The target is an antibiotic biosynthesis monooxygenase from Streptosporangiales, possibly a single domain of it.

Target sequence: MAATLMRIWRGWTRRSDADAYETYLLRTGLVGYTGVEGNRGVHMTRRDVGDNTEFCLVSLWDSWGAVRSFAGEDPALAVFYPEDDRFLVDRELVVSHYTIFDST

Starting nanobody, numbered sequentially along the chain: QVQLQESGGGLVQAGGSLRLSCAKSGRTSDVYMAGWFRQAPGKEREFVAAILWSSGITNYADSVKGRFTILRDKGMNTAYLQMNSLEPEDTAVYYCAAVAPRPGGFGNKLFWGQGTQVTVSS

Here is the predicted structure of the unmutated complex.
Amino acid sequence: MAATLMRIWRGWTRRSDADAYETYLLRTGLVGYTGVEGNRGVHMTRRDVGDNTEFCLVSLWDSWGAVRSFAGEDPALAVFYPEDDRFLVDRELVVSHYTIFDST
Amino acid sequence: QVQLQESGGGLVQAGGSLRLSCAKSGRTSDVYMAGWFRQAPGKEREFVAAILWSSGITNYADSVKGRFTILRDKGMNTAYLQMNSLEPEDTAVYYCAAVAPRPGGFGNKLFWGQGTQVTVSS
């Protein structure tokens, strides 16, 4: 039951939009992660970087099959929702994946 | 339901330039991102560049940053990859991808072109 994959995405808002984007993620983004069999959790994090707020979403998965159920045919591509354009001033279009070789 | 036609590949000497084109047709209204990928012999297909259709935000693989530029023309439903300062290591089949929401679920549905060969000689 241990996760074998970590998926990391980053996006940026203006500081003034950060609280609204956080609420938006919890209503729309979180459901996408937690509704997938083989998802083992997601950490939705933020920090201020200059005039912007950086969001870093770290999700944990049992398998590439589980990631594809979430992300679709090419898991390296980020998944976006319709209102992301209203919030994000920059974003990663390609996401990083790491194999988990140990965890405690 | 989305068709992609790639063009612009060919043989070029190291240091040279090529411009790839990818015209999309069919049901393209849901396409929100265009991308270029490449596959060299004996290697897995790898990401090269992507662009958001609406905003024009771009991402590039580290190996091509500063040399390649992805562009799109909304009126012509076409994405481009301008490749400058080409190196032999850039030799690959280049694939255009169009990215749309997956019907009835989360995630992406990708539509792929047929690929166009780029060969960079030393």

Every structure and outcome here is computed, and nothing rests on a binding measurement.

## Round 1: G107R

G107R ranks far worse than the starting design, our first baseline. Gly107, in the binder's CDR3, makes a backbone-to-backbone hydrogen bond with target Phe70, whereas the arginine variant cannot be placed reliably. Glycine lets backbones approach closely and adopt unusual angles, and a side chain here probably interferes with one or both.

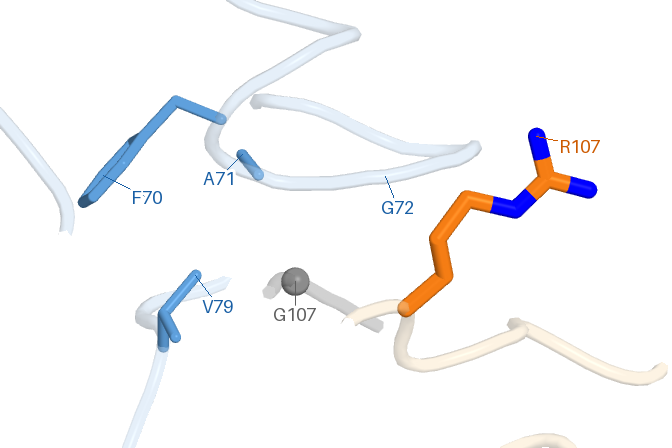
G107R laid onto the earlier pose near target Phe70, Ala71, Gly72 and Val79, with the old side chain gray, the new one orange and target residues blue. Only one of the repeated predictions is pictured each time, with dashes for its possible hydrogen bonds; some don't hold up in repeat predictions, and the text doesn't count them.

## Round 2: I51V + G107D

I51V + G107D also ranks far worse, and its binding mode is uncertain. In the baseline, CDR2 residue Ile51 only grazes target Leu93. Replacing Gly107 is the likelier cause, and since both charges now fare badly there, the trouble may be having a side chain at all.

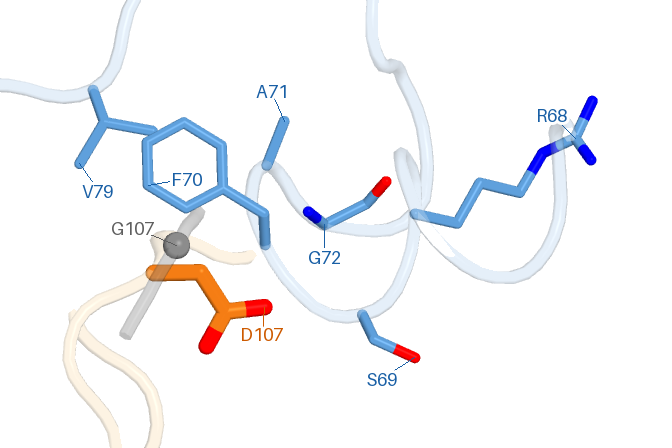
G107D beside target Ser69, Phe70, Ala71 and Val79.

## Round 3: A50F + L110I

A50F + L110I leaves the ranking essentially unchanged. In CDR2, Ala50 rests against target Leu93, while Phe50 reaches Leu77 instead. In CDR3, Ile110 keeps leucine's contacts with target Glu73, Asp74 and Leu77 but loses the backbone hydrogen bond to Glu73. Binder Asn108 gains a hydrogen bond to the backbone of target Ala71. These exchanges may simply cancel, and neither mutation is kept.

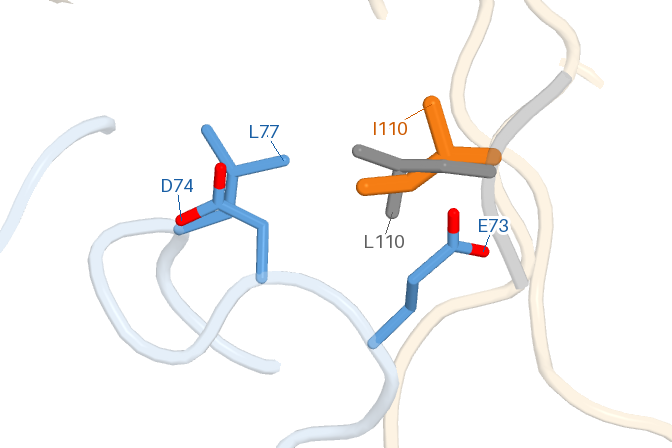
L110I with target Glu73, Asp74 and Leu77.

## Round 4: N59Q + L110F

With N59Q + L110F, the nanobody is predicted to bind more tightly. CDR2 residue Asn59 lies against target Glu92 and Leu93, hydrogen-bonding to the Leu93 backbone. The longer Gln59 contacts Leu93 and Val94 and bonds to both backbones. Phe110 gives up the backbone bond to target Glu73 but extends its packing to Gly72.

Elsewhere, binder Tyr32 gains a bond to the target's Phe80 backbone, and framework residues Phe37 and Phe47 pick up target Asp74 and Leu77, respectively. Binder Val99 loses target Leu77, and Gly107 loses its bond to target Phe70. A longer amide and a broader hydrophobic face could both help, but their effects cannot be separated. This becomes the baseline.

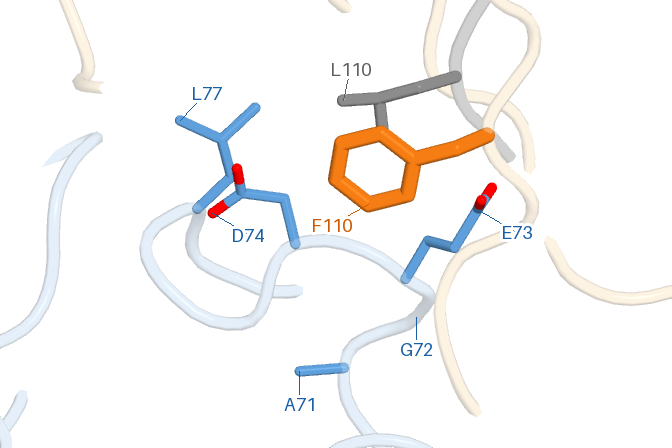
L110F against target Gly72, Glu73, Asp74 and Leu77.

## Round 5: T58V

T58V ranks level with the baseline. Threonine and valine are similar in shape, and at this CDR2 position each only brushes target Leu93, so the hydroxyl seems to matter little. Thr58 stays.

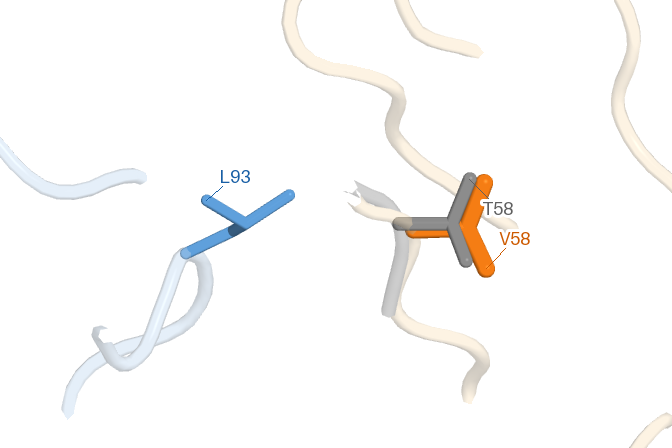
T58V near target Leu93.

## Round 6: G107S + N108L

G107S + N108L ranks far below the baseline, with no dependable pose. In the baseline, CDR3 residue Asn108 pairs its backbone with that of target Phe70, hydrogen-bonds to the Ala71 and Ala78 backbones, and lies against Ala71 and Val79. Leucine is similar in size but has no side-chain hydrogen bonding to offer. Serine may also crowd position 107, so either mutation could be responsible.

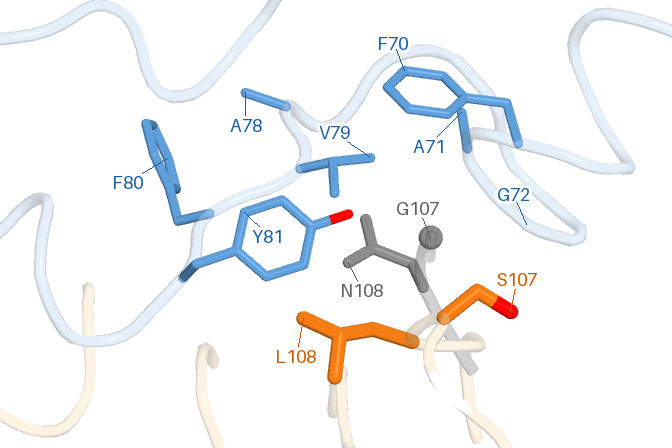
G107S + N108L laid onto the earlier pose beside target Phe70, Ala71, Ala78, Val79 and Tyr81.

## Round 7: I57D

I57D ranks better and becomes the baseline. In CDR2, Ile57 has only glancing contact with target Asp90 and Leu93, and Asp57 has equally light contact with Arg91 and Leu93. Binder Met33 and Ala50 lose their packing against target Leu93. These contacts do not explain the gain, though a negative charge near target Arg91 plausibly suits the site better than an underused hydrophobic group.

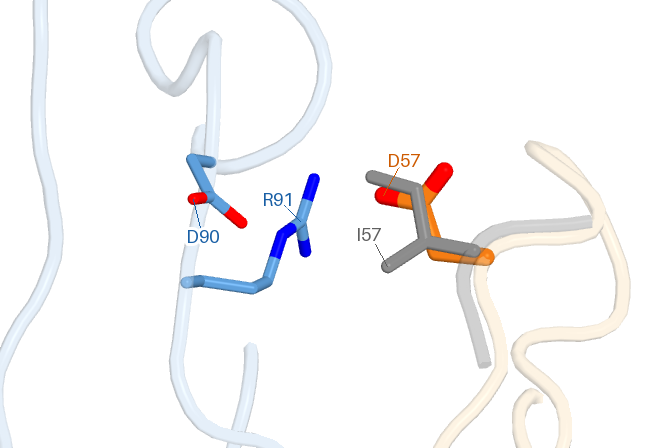
I57D near target Asp90 and Arg91.

## Round 8: L52Y + F106D

The ranking is far worse for L52Y + F106D, and no convincing complex emerges. In the baseline, CDR2 residue Leu52 sits against target Phe80, Arg91 and Leu93, while CDR3 residue Phe106 covers target Thr28, Val31, Gly32 and Tyr81. Tyrosine may be too bulky for the first site, and aspartate would bring charge to the largely nonpolar second one.

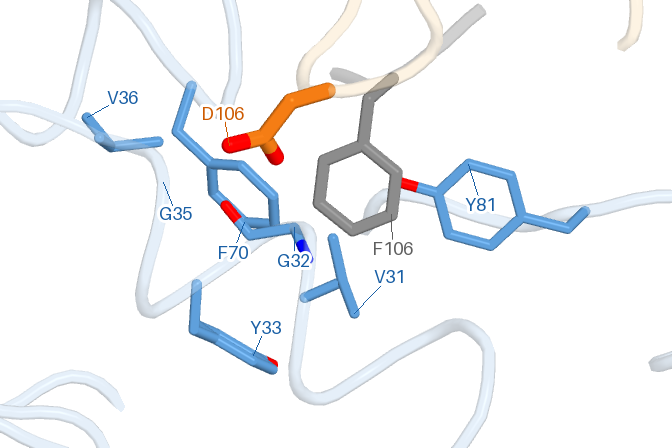
F106D laid onto the earlier pose near target Val31, Gly32, Phe70 and Tyr81.

## Round 9: S55T + T58L

For S55T + T58L, the prediction is tighter binding. In CDR2, Ser55 has no consistent contact, whereas Thr55 just reaches target Asp85 and Arg91. Leu58, like threonine, only skims target Leu93. Such faint contacts leave the improvement unexplained, and neither mutation can be credited alone. Both enter the baseline.

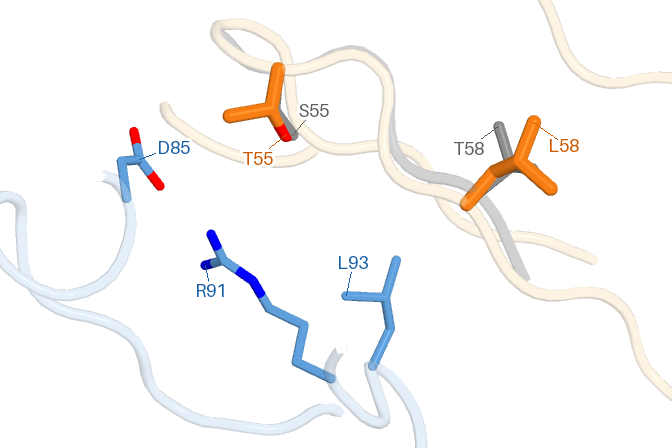
S55T + T58L with target Asp85, Arg91 and Leu93.

## Round 10: A50L + N108D

A50L + N108D ranks far worse and cannot be positioned with confidence. Binder Ala50 has only marginal contact with target Leu77 and Leu93, and the larger phenylalanine was tolerated there earlier, so suspicion falls on position 108. Aspartate keeps asparagine's shape, but its side chain cannot donate hydrogen bonds and would probably be repelled by the target's backbone carbonyls.

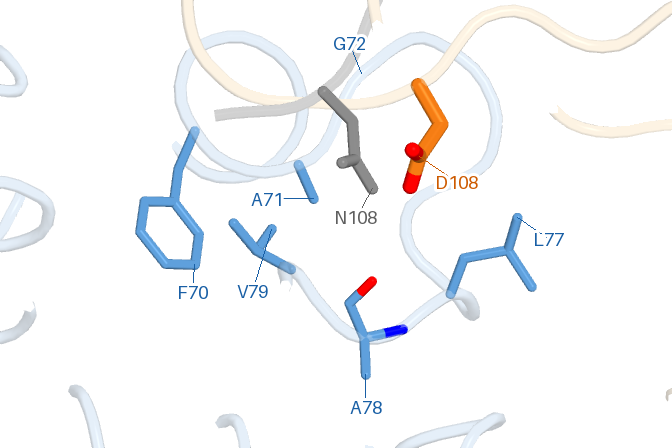
N108D among target Phe70, Ala71, Ala78 and Val79.

## Round 11: G107V + N108V

G107V + N108V again ranks far worse, leaving the pose unresolved. In the current baseline, Gly107 uses its backbone to hydrogen-bond to target Tyr81, while Asn108 holds the target's Phe70, Ala71 and Ala78 backbones. Adjacent branched residues likely restrict the loop, besides removing the amide.

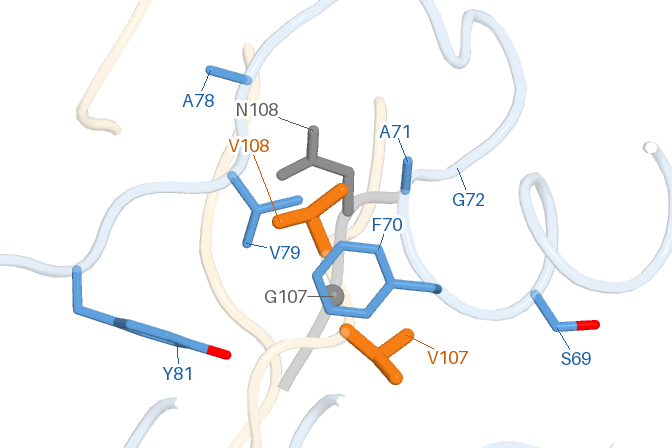
G107V + N108V near target Phe70, Ala71, Ala78, Val79 and Tyr81.

## Round 12: Y32L + F106T

Y32L + F106T ranks much worse, with no trustworthy binding mode. In the baseline, CDR1 residue Tyr32 both rests on target Phe80 and hydrogen-bonds to its backbone, a dual role leucine is unlikely to fill. Threonine at 106 offers far less nonpolar surface to target Val31, Gly32 and Tyr81. Either loss could account for the result.

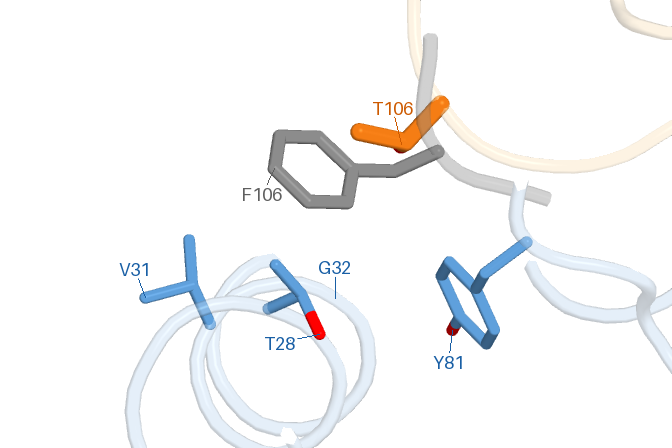
F106T beside target Thr28, Val31, Gly32 and Tyr81.

## Round 13: F106L

F106L alone ranks about the same as the baseline. Leu106 keeps contact with target Gly32 but loses Val31 and Tyr81. The ring therefore seems dispensable as long as a sizeable hydrophobic side chain remains. Phe106 is retained.

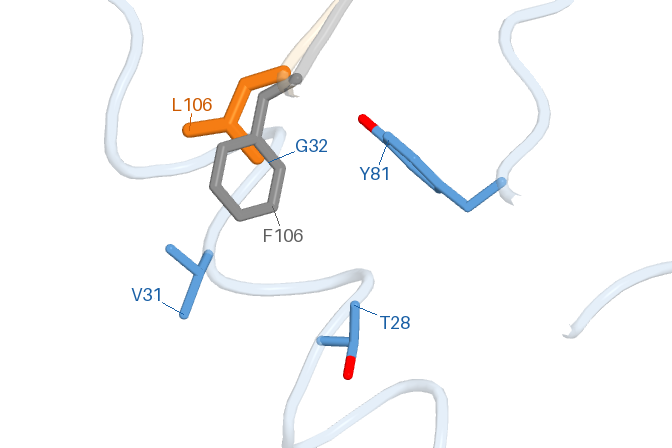
F106L beside target Thr28, Val31, Gly32 and Tyr81.

## Round 14: L52G + F106D

Combining L52G with F106D ranks far worse, and the model settles on no reliable pose. Glycine removes the side chain that meets target Phe80, Arg91 and Leu93. Aspartate again faces the nonpolar patch around target Val31 and Tyr81, and could by itself explain both this round and round 8, though it is never tested alone.

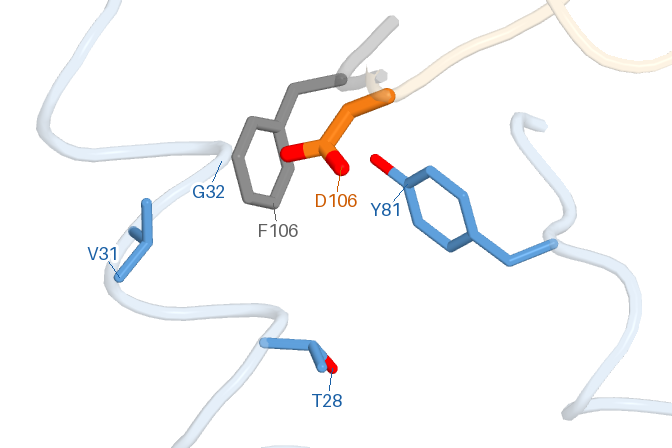
F106D facing target Thr28, Val31, Gly32 and Tyr81.

## Round 15: A50V + Q59M

The A50V + Q59M variant is predicted to bind more weakly. Val50 turns alanine's light contact with target Leu77 and Leu93 into real packing. Met59 still lies against target Leu93 and Val94 but loses glutamine's hydrogen bonds to their backbones. A salt bridge that the baseline now shows between binder Asp57 and target Arg91 also disappears. The lost polar contacts probably outweigh the added packing.

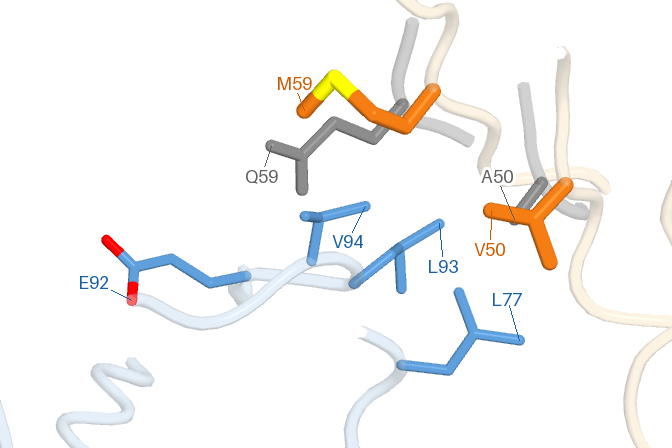
A50V + Q59M with target Leu77, Glu92, Leu93 and Val94.

## Round 16: L52T + N108S

L52T + N108S ranks far worse, and its placement is uncertain. Threonine offers less hydrophobic surface to target Phe80 and Leu93. Serine can hydrogen-bond, but is probably too short to bridge the target's Ala71 and Ala78 backbones as asparagine does. The two effects cannot be told apart.

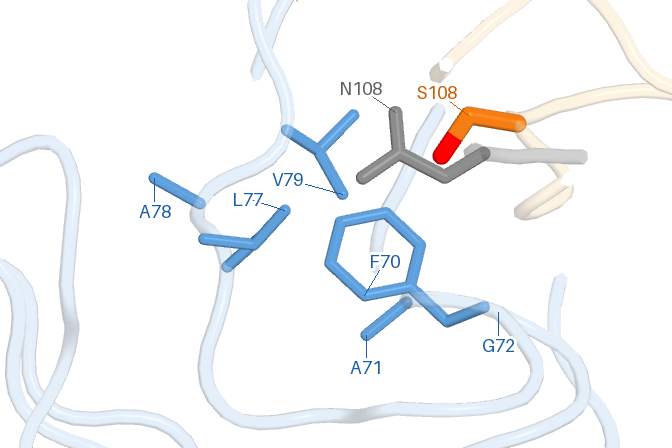
N108S laid onto the earlier pose near target Phe70, Ala71, Ala78 and Val79.

## The final design

The best design is the baseline from round 9, S55T + I57D + T58L + N59Q + L110F. It ranks far better than the start, and its interface is predicted with confidence.

Final sequence: QVQLQESGGGLVQAGGSLRLSCAKSGRTSDVYMAGWFRQAPGKEREFVAAILWSTGDLQYADSVKGRFTILRDKGMNTAYLQMNSLEPEDTAVYYCAAVAPRPGGFGNKFFWGQGTQVTVSS

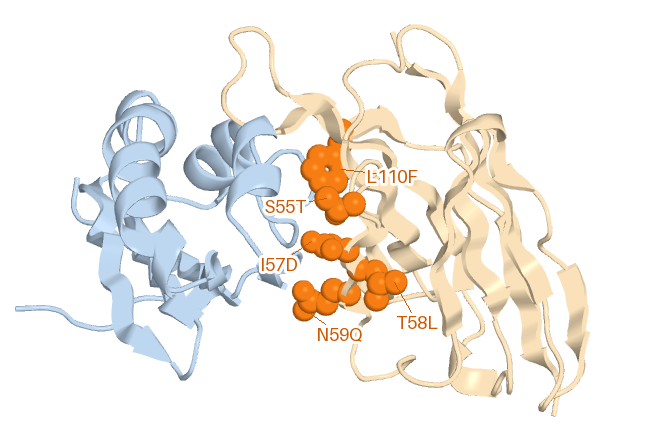
The whole final complex, with the target pale blue, the binder pale orange and the side chains that differ from the start as orange spheres.

## What the target wants

The predictions favor a CDR3 that fits closely against the target's backbone from Phe70 to Tyr81, with glycine at binder position 107 and asparagine at 108. Every variant replacing either ranks far worse, although only G107R is tested alone. Position 106 appears to need a sizeable hydrophobic residue, phenylalanine or leucine, facing the target's Val31, Gly32 and Tyr81 patch.

Around target Asp74 and Leu77, the favored design places Phe110 with framework Phe37, while framework Phe47 joins them at Leu77. Binder Arg45 forms a salt bridge with target Asp74, and binder Trp112 hydrogen-bonds to target Glu73. Binder Tyr32 and Leu52 cover target Phe80 and seem worth keeping, though both are only ever changed alongside another contact residue.

Along the target strand from Arg91 to Val94, the predictions favor polar partners: aspartate at binder position 57 for Arg91, and glutamine at 59 for the Leu93 and Val94 backbones. Binder positions 50 and 58 look more permissive. The changes to avoid are a side chain at 107, loss of the amide at 108 or 59, and a small polar or charged residue at 106.